# Mutating an antibody against a PadR family regulator

The target is a PadR family transcriptional regulator from Streptomycetaceae (possibly one domain of it), whose residues carry no prefix below: MEETSAPRAQWLRGVLDMCLLALMAEAPIYGYEMAVRLGEVGLDVADGSIYPALARLRKRQLVEVERRTGGGGPARTYYRPSAAGFQMLRSWTRDWNEFATSIGSIVTRTAGKES

The starting antibody Fv, with heavy (H:) and light (L:) chains each numbered sequentially, is: VH: EVQLQQSGPDLVKPGASVKISCKTSGYGATIFELHWVKQSHGKSLEWIGGIISFEGSTSYNQKFKDKATMTVDKSSSTGYMELRSLTSEDSAVYYCTRIDARIPLSFGLDYWGQGTLVTVSS VL: DIQMTQTTSSLSASLGDRVTITCSASQGIKNDLNWYQQKPDGTVKLLIYYTSKLASGVPSRFSGSGSGTDYSLTISNLEPEDIATYYCQQDYSTGRTFGGGTKLEIK

Here is the predicted structure of the unmutated complex.
């Protein structure tokens, strides 16, 4: 059985907007770079998921964009959080931590006496 | 791992067109930035242009603006370059290559395809 | 377009030598300079970006330097796998111009 043991792609879809907003908070970043950064931490994003997520964040005015030319190549769209985006990331992070703790209290119960 | 797989060699007649494919895999397979490079036999590398799949944004070397057209198909993670009105001067190896997105603000071409030989014969 | 010149088209050196390959731009390029290695089988890889920064997986015997219009690639302790043609490329402006290449042969 070589299949993955959990439907992580479905779980990631529920938190993808938060993850992208967090990546942007470190420094302005463009879509291809986002995909690579997620993959480096073992979070494979299903084909085409990043476009819709960026569109959602932009529609909600949680991100600001800047088109940059560089290296003599095609212009790129760089993303960073708006002021509202930084506030939303803080709220999402807190809500995620509470949610993850709740889930953990159920699924790791038999191992819950460790650290 | 990022990999770029190009279509095989083409033998074509003068005046025809050829379309070279470059299938991407690995990180960002549906979001990518591809560049195309020409190398005539025994000569240097020449940058043709670049395209970003997400936005369709393009930039062409002026030398190739009337010769080459770059497109992408996001659903198949494949980029294309069409060369038109072929002459013997278009006989070359053509590479697709990708920007190294692991390094912020880098424009180095780190991932290269195997090259596609195009031969224009009389 | 910015022209990139590698005046040495071919160069021979012995194993273990220190080799320097030069590249000149027709105008200042503010360190926006890359170096590529092309093996005899046609395989191309990035060695150096932004004048002096090593690309992933490149041995530390490769180094780059320069500023303004004048740049160089140095290979310390030459090894057999370094048989290749070396190209500089500016990515300061449209054109992204490559140099003519320097073919390195080992005696």
């Amino acid at each position: 059985m070589e299949e993955t043991s959990a439907p992580r792609a479905q779980w990631l879809r529920g938190v993808l907007d938060m993850c992208l907003l967090a990546l942007m908070a470190e420094a302005p970043i463009y879509g291809y770079e986002m995909a690579v950064r997620l993959g480096e931490v073992g979070l494979d994003v299903a084909d085409g998921s990043i476009y819709p997520a960026l569109a959602r964040l932009r529609k909600r005015q949680l991100v600001e964009v800047e088109r940059r030319t560089g290296g003599g190549g095609p212009a790129r769209t760089y993303y960073r959080p708006s002021a509202a985006g930084f506030q939303m990331l803080r709220s999402w992070t807190r809500d995620w931590n509470e949610f993850a703790t709740s889930i953990g209290s159920i699924v790791t119960r038999t191992a819950g006496k460790e650290s | 791992e990022v990999q770029l797989q190009q279509s095989g060699p083409d033998l074509v007649k003068p005046g025809a067109s050829v379309k070279i494919s470059c299938k991407t895999s690995g990180y960002g397979a549906t979001i990518f930035e591809l560049h195309w490079v020409k190398q005539s036999h025994g000569k240097s590398l020449e940058w043709i242009g670049g395209i970003i799949s997400f936005e369709g944004s393009t930039s062409y070397n002026q030398k190739f603006k009337d010769k080459a057209t770059m497109t992408v198909d996001k659903s198949s993670s494949t980029g294309y370059m069409e060369l038109r009105s072929l002459t013997s001067e278009d006989s070359a190896v053509y590479y697709c290559t990708r920007i190294d997105a692991r390094i912020p603000l880098s424009f180095g071409l780190d991932y290269w395809g195997q090259g596609t030989l195009v031969t224009v014969s009389s | 377009d910015i022209q990139m010149t590698q005046t040495t088209s071919s160069l021979s050196a012995s194993l273990g030598d220190r080799v320097t390959i030069t590249c000149s731009a027709s105008q200042g390029i503010k360190n926006d300079l890359n170096w590529y290695q092309q093996k005899p089988d046609g395989t191309v890889k990035l060695l150096i970006y932004y004048t002096s920064k090593l690309a992933s997986g490149v041995p530390s015997r490769f180094s780059g330097s320069g500023s303004g219009t004048d740049y160089s690639l140095t290979i310390s302790n030459l090894e057999p796998e370094d048989i290749a043609t070396y190209y500089c490329q500016q990515d300061y402006s449209t054109g992204r111009t490559f140099g003519g290449g320097t073919k390195l042969e080992i005696k």

All structures and effects on binding here are a prediction model's informed guesses, and none has been measured.

1. Q: What does H:Y27F/H:G50L/H:R102K/L:S93V do to the starting design? H:Tyr27 rests against Val36 and Gly39, and H:Arg102 against Glu40. H:Gly50 grazes Pro74, and L:Ser93 grazes Gly72.

A: Predicted binding is weaker, so the starting design stays. The model cannot place this mutant reliably, which leaves no new contacts to read. Leucine may crowd Pro74 where glycine leaves room, but any of the mutations could be responsible.

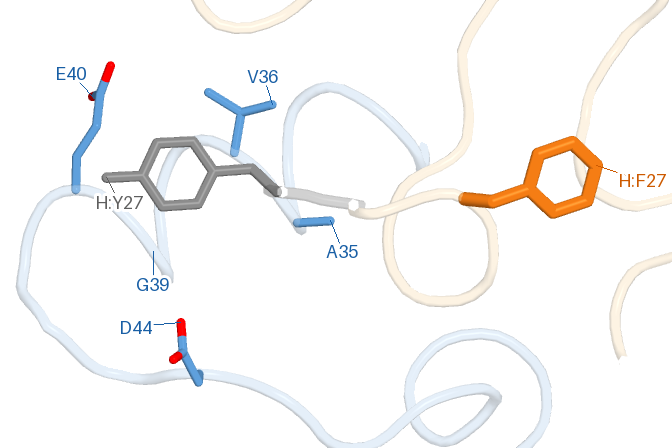
H:Y27F overlaid on the earlier design's pose near Val36, Gly39 and Glu40, with the old side chain gray, the new one orange and target residues blue. Each close-up shows one of several predicted models, with close polar atoms joined by dashes; the discussion ignores those that don't recur across predictions.

2. Q: How does H:F54M/H:A101P/L:D91N/L:S93D fare? H:Phe54 lies against Tyr51, and H:Ala101 in CDR-H3 against Tyr32 and Glu33. In CDR-L3, L:Asp91 meets Gly71 and L:Ser93 brushes Gly72.

A: It comes out ahead in the prediction and becomes the best design so far. H:Pro101 keeps alanine's partners and adds Tyr30 and Val36, while H:Met54 stays on Tyr51. L:Asn91 only skims Gly71 and Gly72, and L:Asp93 has no consistent partner. Elsewhere, H:Arg102 reaches Arg37, H:Ser57 loses a hydrogen bond to the Ala75 backbone, and H:Phe107 leaves Gly70. Proline plausibly helps by covering more of the helix and stiffening CDR-H3, though its effect is not isolated.

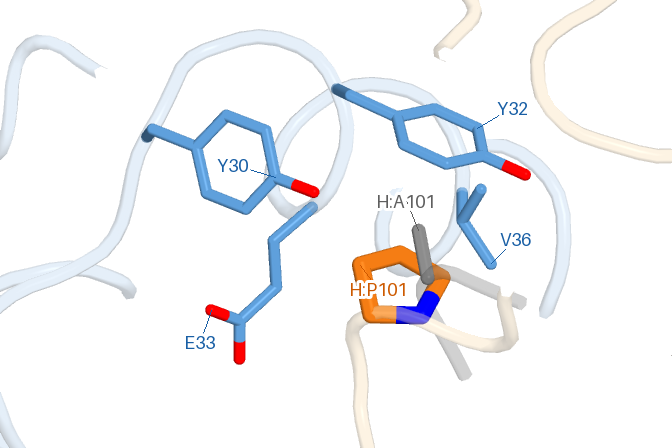
H:A101P with Tyr30, Tyr32, Glu33 and Val36.

3. Q: What happens with H:F32W/H:R98D? Both original side chains lean on the target's Tyr32, and H:Arg98 also hydrogen-bonds to it.

A: The mutant is far less likely to bind, by the model, and is dropped. No dependable complex emerges. Aspartate is much shorter than arginine and opposite in charge, so it probably cannot hold Tyr32 in the same way, and the larger tryptophan may crowd the site.

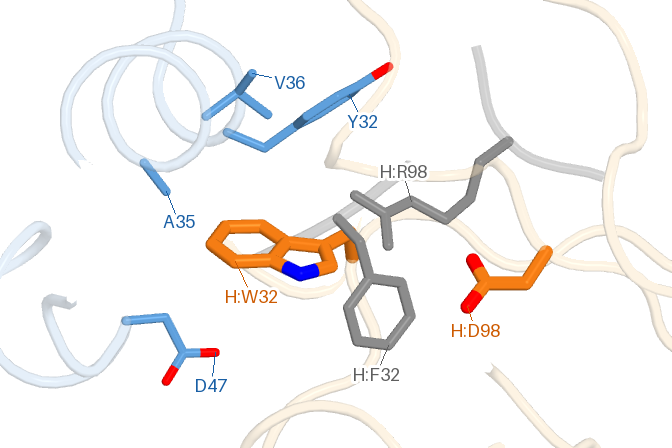
H:F32W/H:R98D with Tyr32, Ala35, Val36 and Asp47.

4. Q: Where does H:E55D/H:P104R/L:K30S lead? H:Glu55 in CDR-H2 forms a salt bridge with Arg67, while H:Pro104 and L:Lys30 have no lasting contact with the target.

A: Predicted affinity is higher, and all three mutations carry forward. H:Asp55 keeps the salt bridge with a shorter side chain, H:Arg104 reaches Ala27, and L:Ser30 stays clear of the target. New hydrogen bonds join the H:Arg102 backbone to Arg37 and the L:Asn91 backbone to that of Gly72, although L:Arg96 now sits near the like-charged Arg76. The gain may come from the loops settling more closely onto the target.

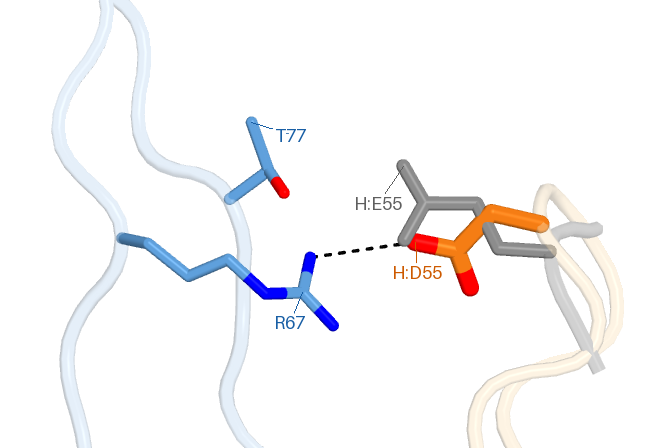
H:E55D with Arg67 and Thr77.

5. Q: What is the effect of H:Y27H/H:G28A/H:S59N/H:R98I? In CDR-H1, H:Tyr27 covers Val36, Gly39 and Glu40, and H:Gly28 skims Tyr32, Ala35 and Val36. H:Ser59 sits against Gly73 and Pro74, and H:Arg98 holds Tyr32.

A: This mutant falls far behind the best design so far in the prediction, and its position on the target is uncertain. Isoleucine cannot supply arginine's hydrogen bond to Tyr32, and histidine offers the helix a smaller ring than tyrosine. Either could matter, as could the other mutations.

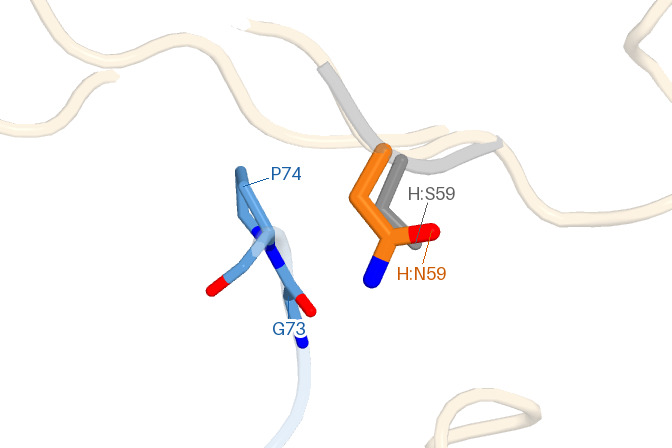
H:S59N overlaid on the earlier design's pose, with Gly73 and Pro74.

6. Q: How does the model judge H:T30S/H:S57D/H:S59G/H:P101I? H:Thr30 lightly touches Val45 and Asp47, and H:Ser57 hydrogen-bonds to Arg67. H:Ser59 meets Gly73 and Pro74, while H:Pro101 nestles among Tyr30, Tyr32, Glu33 and Val36.

A: Predicted binding is much weaker, and nothing is kept. Aspartate might seem a natural partner for Arg67, but without a trustworthy structure its role is unknown. Replacing proline with isoleucine adds bulk and frees the backbone, which may spoil the fit against the helix.

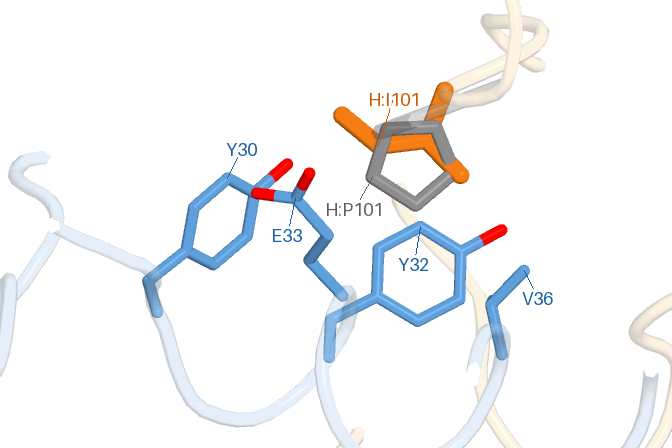
H:P101I with Tyr30, Tyr32, Glu33 and Val36.

7. Q: What comes of H:R104H/H:F107Q/L:R96Y? H:Arg104 touches Ala27, and H:Phe107 lies against Gly71 and Arg76. L:Arg96 rests on Gly72 and hydrogen-bonds to the backbone of Gly71 and Gly72, close to the positive Arg76.

A: By the model, this version is much less likely to bind, and it is set aside with no clear binding arrangement. Glycine-rich loops expose backbone carbonyls, which suit arginine's hydrogen-bond donors. Losing that pairing, along with phenylalanine's flat face, may outweigh any relief of charge repulsion.

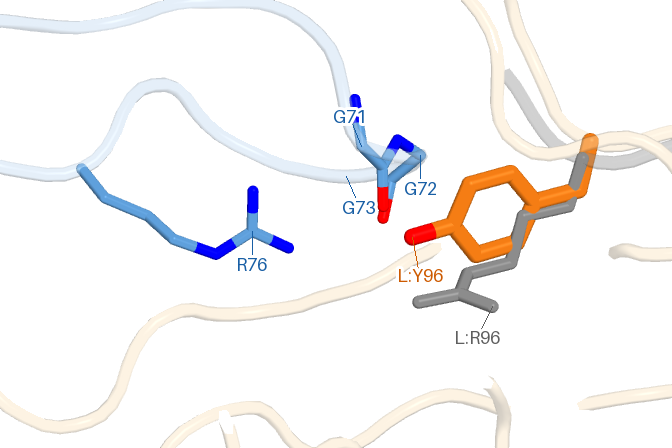
L:R96Y overlaid on the earlier design's pose, with Gly71, Gly72, Gly73 and Arg76.

8. Q: What does H:S57R/L:T94S change? H:Ser57 hydrogen-bonds to Arg67, and L:Thr94 shares a backbone hydrogen bond with Gly73.

A: Predicted affinity is far lower, so neither mutation stays. H:Arg57 presses against Arg67, Pro74 and Ala75, and the H:Asp55 salt bridge to Arg67 disappears, probably disturbed by the added positive charge. L:Ser94 loses the Gly73 bond and merely brushes Gly72. H:Phe107 also leaves Gly71, and L:Asn91 loses its backbone bond to Gly72. A new hydrogen bond from H:Arg104 to the Pro28 backbone evidently does not compensate.

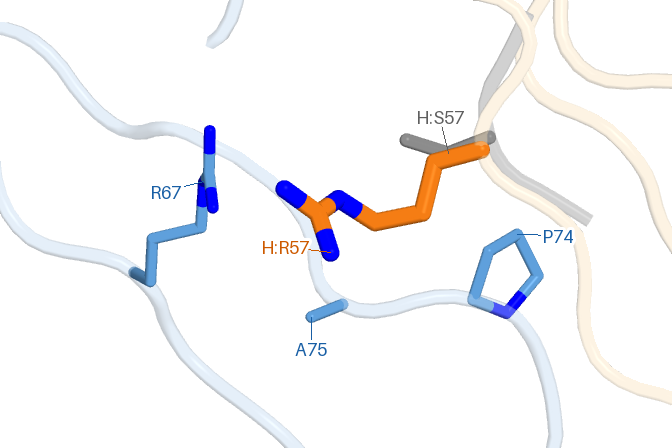
H:S57R with Arg67, Pro74 and Ala75.

9. Q: What about H:I51L/H:R98W/H:P101R/L:D93Y? H:Ile51 grazes Pro74, H:Arg98 bonds to Tyr32, and H:Pro101 fits against Tyr30, Tyr32, Glu33 and Val36. By now, L:Asp93 makes backbone hydrogen bonds with Gly71 and Gly72.

A: The prediction puts it far behind, and it is discarded. The model finds no convincing way to dock it. Tryptophan and arginine may be too bulky around Tyr32, and tyrosine could disturb the close backbone pairing of CDR-L3, but these effects cannot be separated.

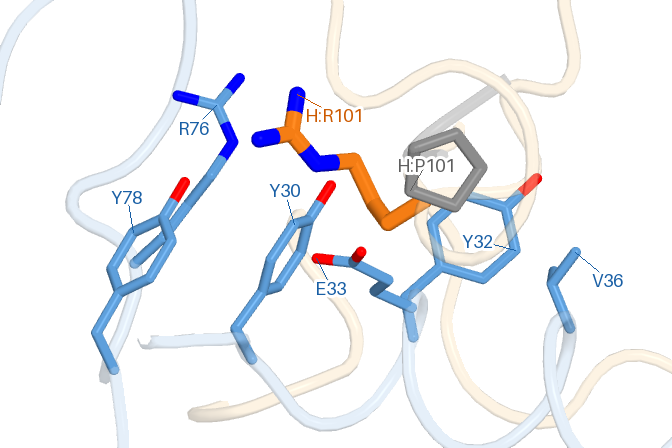
H:P101R overlaid on the earlier design's pose, with Tyr30, Tyr32, Glu33, Val36, Arg76 and Tyr78.

10. Q: How does H:R98S/H:I99F turn out? Both original residues lie against Tyr32 and hydrogen-bond to it, H:Arg98 through its side chain and H:Ile99 through its backbone.

A: Predicted binding weakens sharply, the complex is unresolved, and the best design so far stands. Acidic, aliphatic, aromatic and now small polar replacements for H:Arg98 have all appeared in mutants that score far lower. That suggests arginine's reach and hydrogen bonding matter, although other mutations accompany it each time.

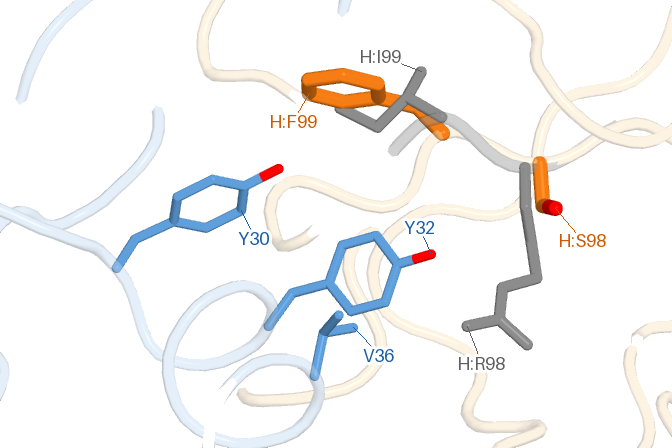
H:R98S/H:I99F overlaid on the earlier design's pose, with Tyr30, Tyr32 and Val36.

11. Q: What follows from H:R102H/L:T94V? H:Arg102 runs along Val36, Arg37 and Glu40, with a backbone hydrogen bond to Arg37 and a salt bridge to Glu40. The L:Thr94 backbone pairs with Gly73.

A: The mutant is less likely to bind, by the model, and is not kept. H:His102 still touches Val36 and Arg37, but loses the backbone bond and trades the salt bridge for a hydrogen bond. L:Val94, like serine earlier, loses Gly73 and only grazes Gly72. L:Asn91 swaps its Gly72 backbone bond for one to Gly71, and H:Arg104 bonds to the Pro28 backbone. Mostly neutral histidine is probably a poorer partner for Glu40, and L:Thr94 may need both its branch and its hydroxyl to shape the loop.

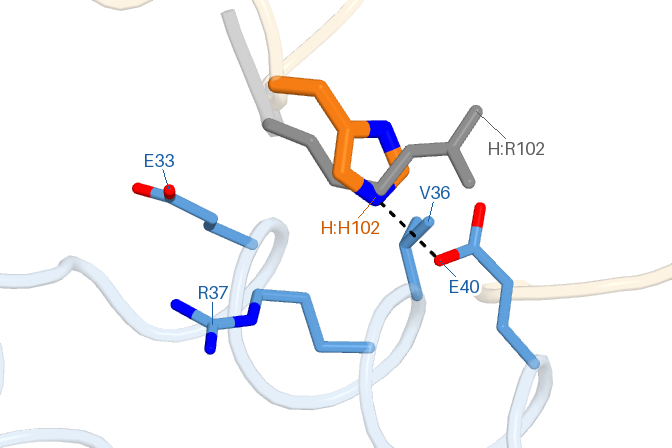
H:R102H with Glu33, Val36, Arg37 and Glu40.

12. Q: What results from H:G50Y/L:G95I? Both glycines sit beside the target's glycine-rich loop, with H:Gly50 just touching Pro74 and L:Gly95 just touching Gly72.

A: Predicted affinity drops a long way, and both glycines stay. The model gives no reliable placement. As with leucine earlier, a large side chain at H:Gly50 may take up space the target loop needs, though the branched L:Ile95 could also contribute.

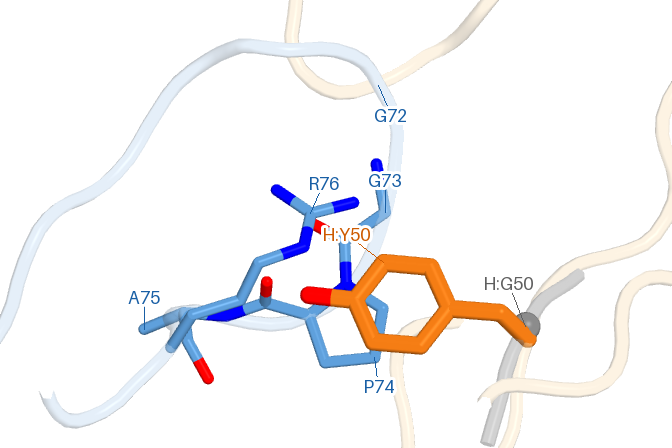
H:G50Y overlaid on the earlier design's pose, with the loop from Gly72 to Arg76.

13. Q: What does the model make of H:S59K/L:G95M? H:Ser59 rests against Gly73 and Pro74, and L:Gly95 skims Gly72.

A: Predicted binding is about the same, so the best design so far remains. H:Lys59 and L:Met95 keep the contacts of the residues they replace. Both positions apparently accept a long, flexible side chain, perhaps because it can bend away from the interface.

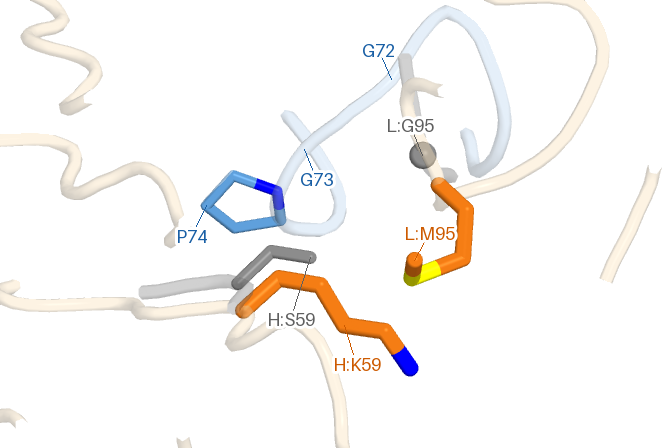
H:S59K/L:G95M with Gly72, Gly73 and Pro74.

14. Q: How does H:T58I/L:D93G compare? H:Thr58 brushes Pro74, and the L:Asp93 backbone hydrogen-bonds to Gly71 and Gly72.

A: It comes out ahead in the prediction, and both mutations are kept. H:Ile58 still only brushes Pro74, and L:Gly93 makes the same backbone bonds, so the contacts do not explain the gain. Glycine may let CDR-L3 adopt its pairing shape with less strain, or isoleucine may steady its strand.

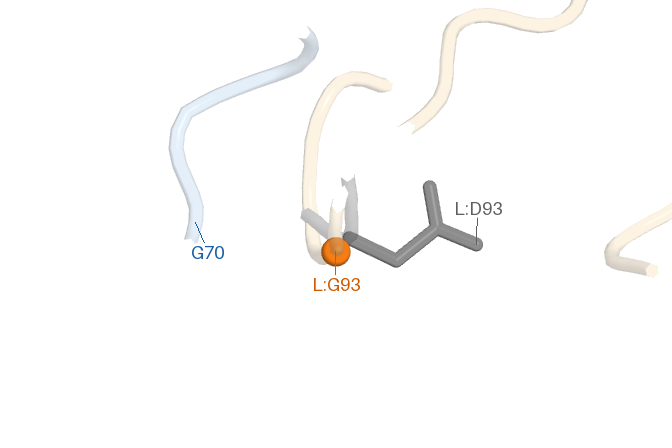
L:D93G with Gly70.

This last mutant is the best overall. It differs from the start by H:F54M/H:E55D/H:T58I/H:A101P/H:P104R/L:K30S/L:D91N/L:S93G, and its predicted binding is far stronger, though the model is only moderately confident in the interface. Its sequence is: VH: EVQLQQSGPDLVKPGASVKISCKTSGYGATIFELHWVKQSHGKSLEWIGGIISMDGSISYNQKFKDKATMTVDKSSSTGYMELRSLTSEDSAVYYCTRIDPRIRLSFGLDYWGQGTLVTVSS VL: DIQMTQTTSSLSASLGDRVTITCSASQGISNDLNWYQQKPDGTVKLLIYYTSKLASGVPSRFSGSGSGTDYSLTISNLEPEDIATYYCQQNYGTGRTFGGGTKLEIK

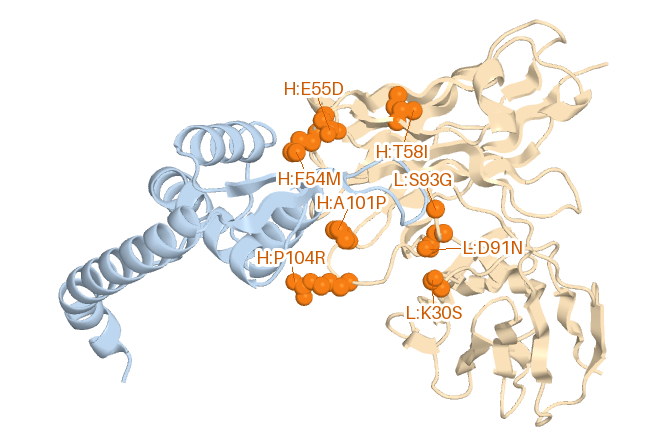
The final complex, with the target pale blue, the binder pale orange and side chains that differ from the start as orange spheres.

What does this target want from a binder? Since mutations always come in groups, each preference is an inference. On the helix from Tyr32 to Glu40, the predictions favor a close fit around Tyr32: a hydrogen-bonding arginine at H:98, a compact proline at H:101, and nonpolar support from H:Ile31, H:Phe32 and H:Ile99. H:Tyr27 covers Val36 and Gly39, and a long, positive H:Arg102 pairs with Glu40. Nearby, a flexible, nonpolar H:Met54 meets Tyr51 and Leu54.

The target's arginines are matched by acids, H:Asp55 for Arg67 and H:Glu33 for Arg76, with a small, polar H:Ser57 also bonding to Arg67. The loop from Gly71 to Pro74 favors backbone pairing with L:Asn91, L:Gly93 and L:Thr94, hydrogen bonds from L:Arg96, and nonpolar cover from H:Trp47, H:Ile52 and H:Phe107. The predictions argue against bulk at H:50 or H:101, positive charge at H:57, and replacing H:Arg98, H:Arg102 or L:Thr94.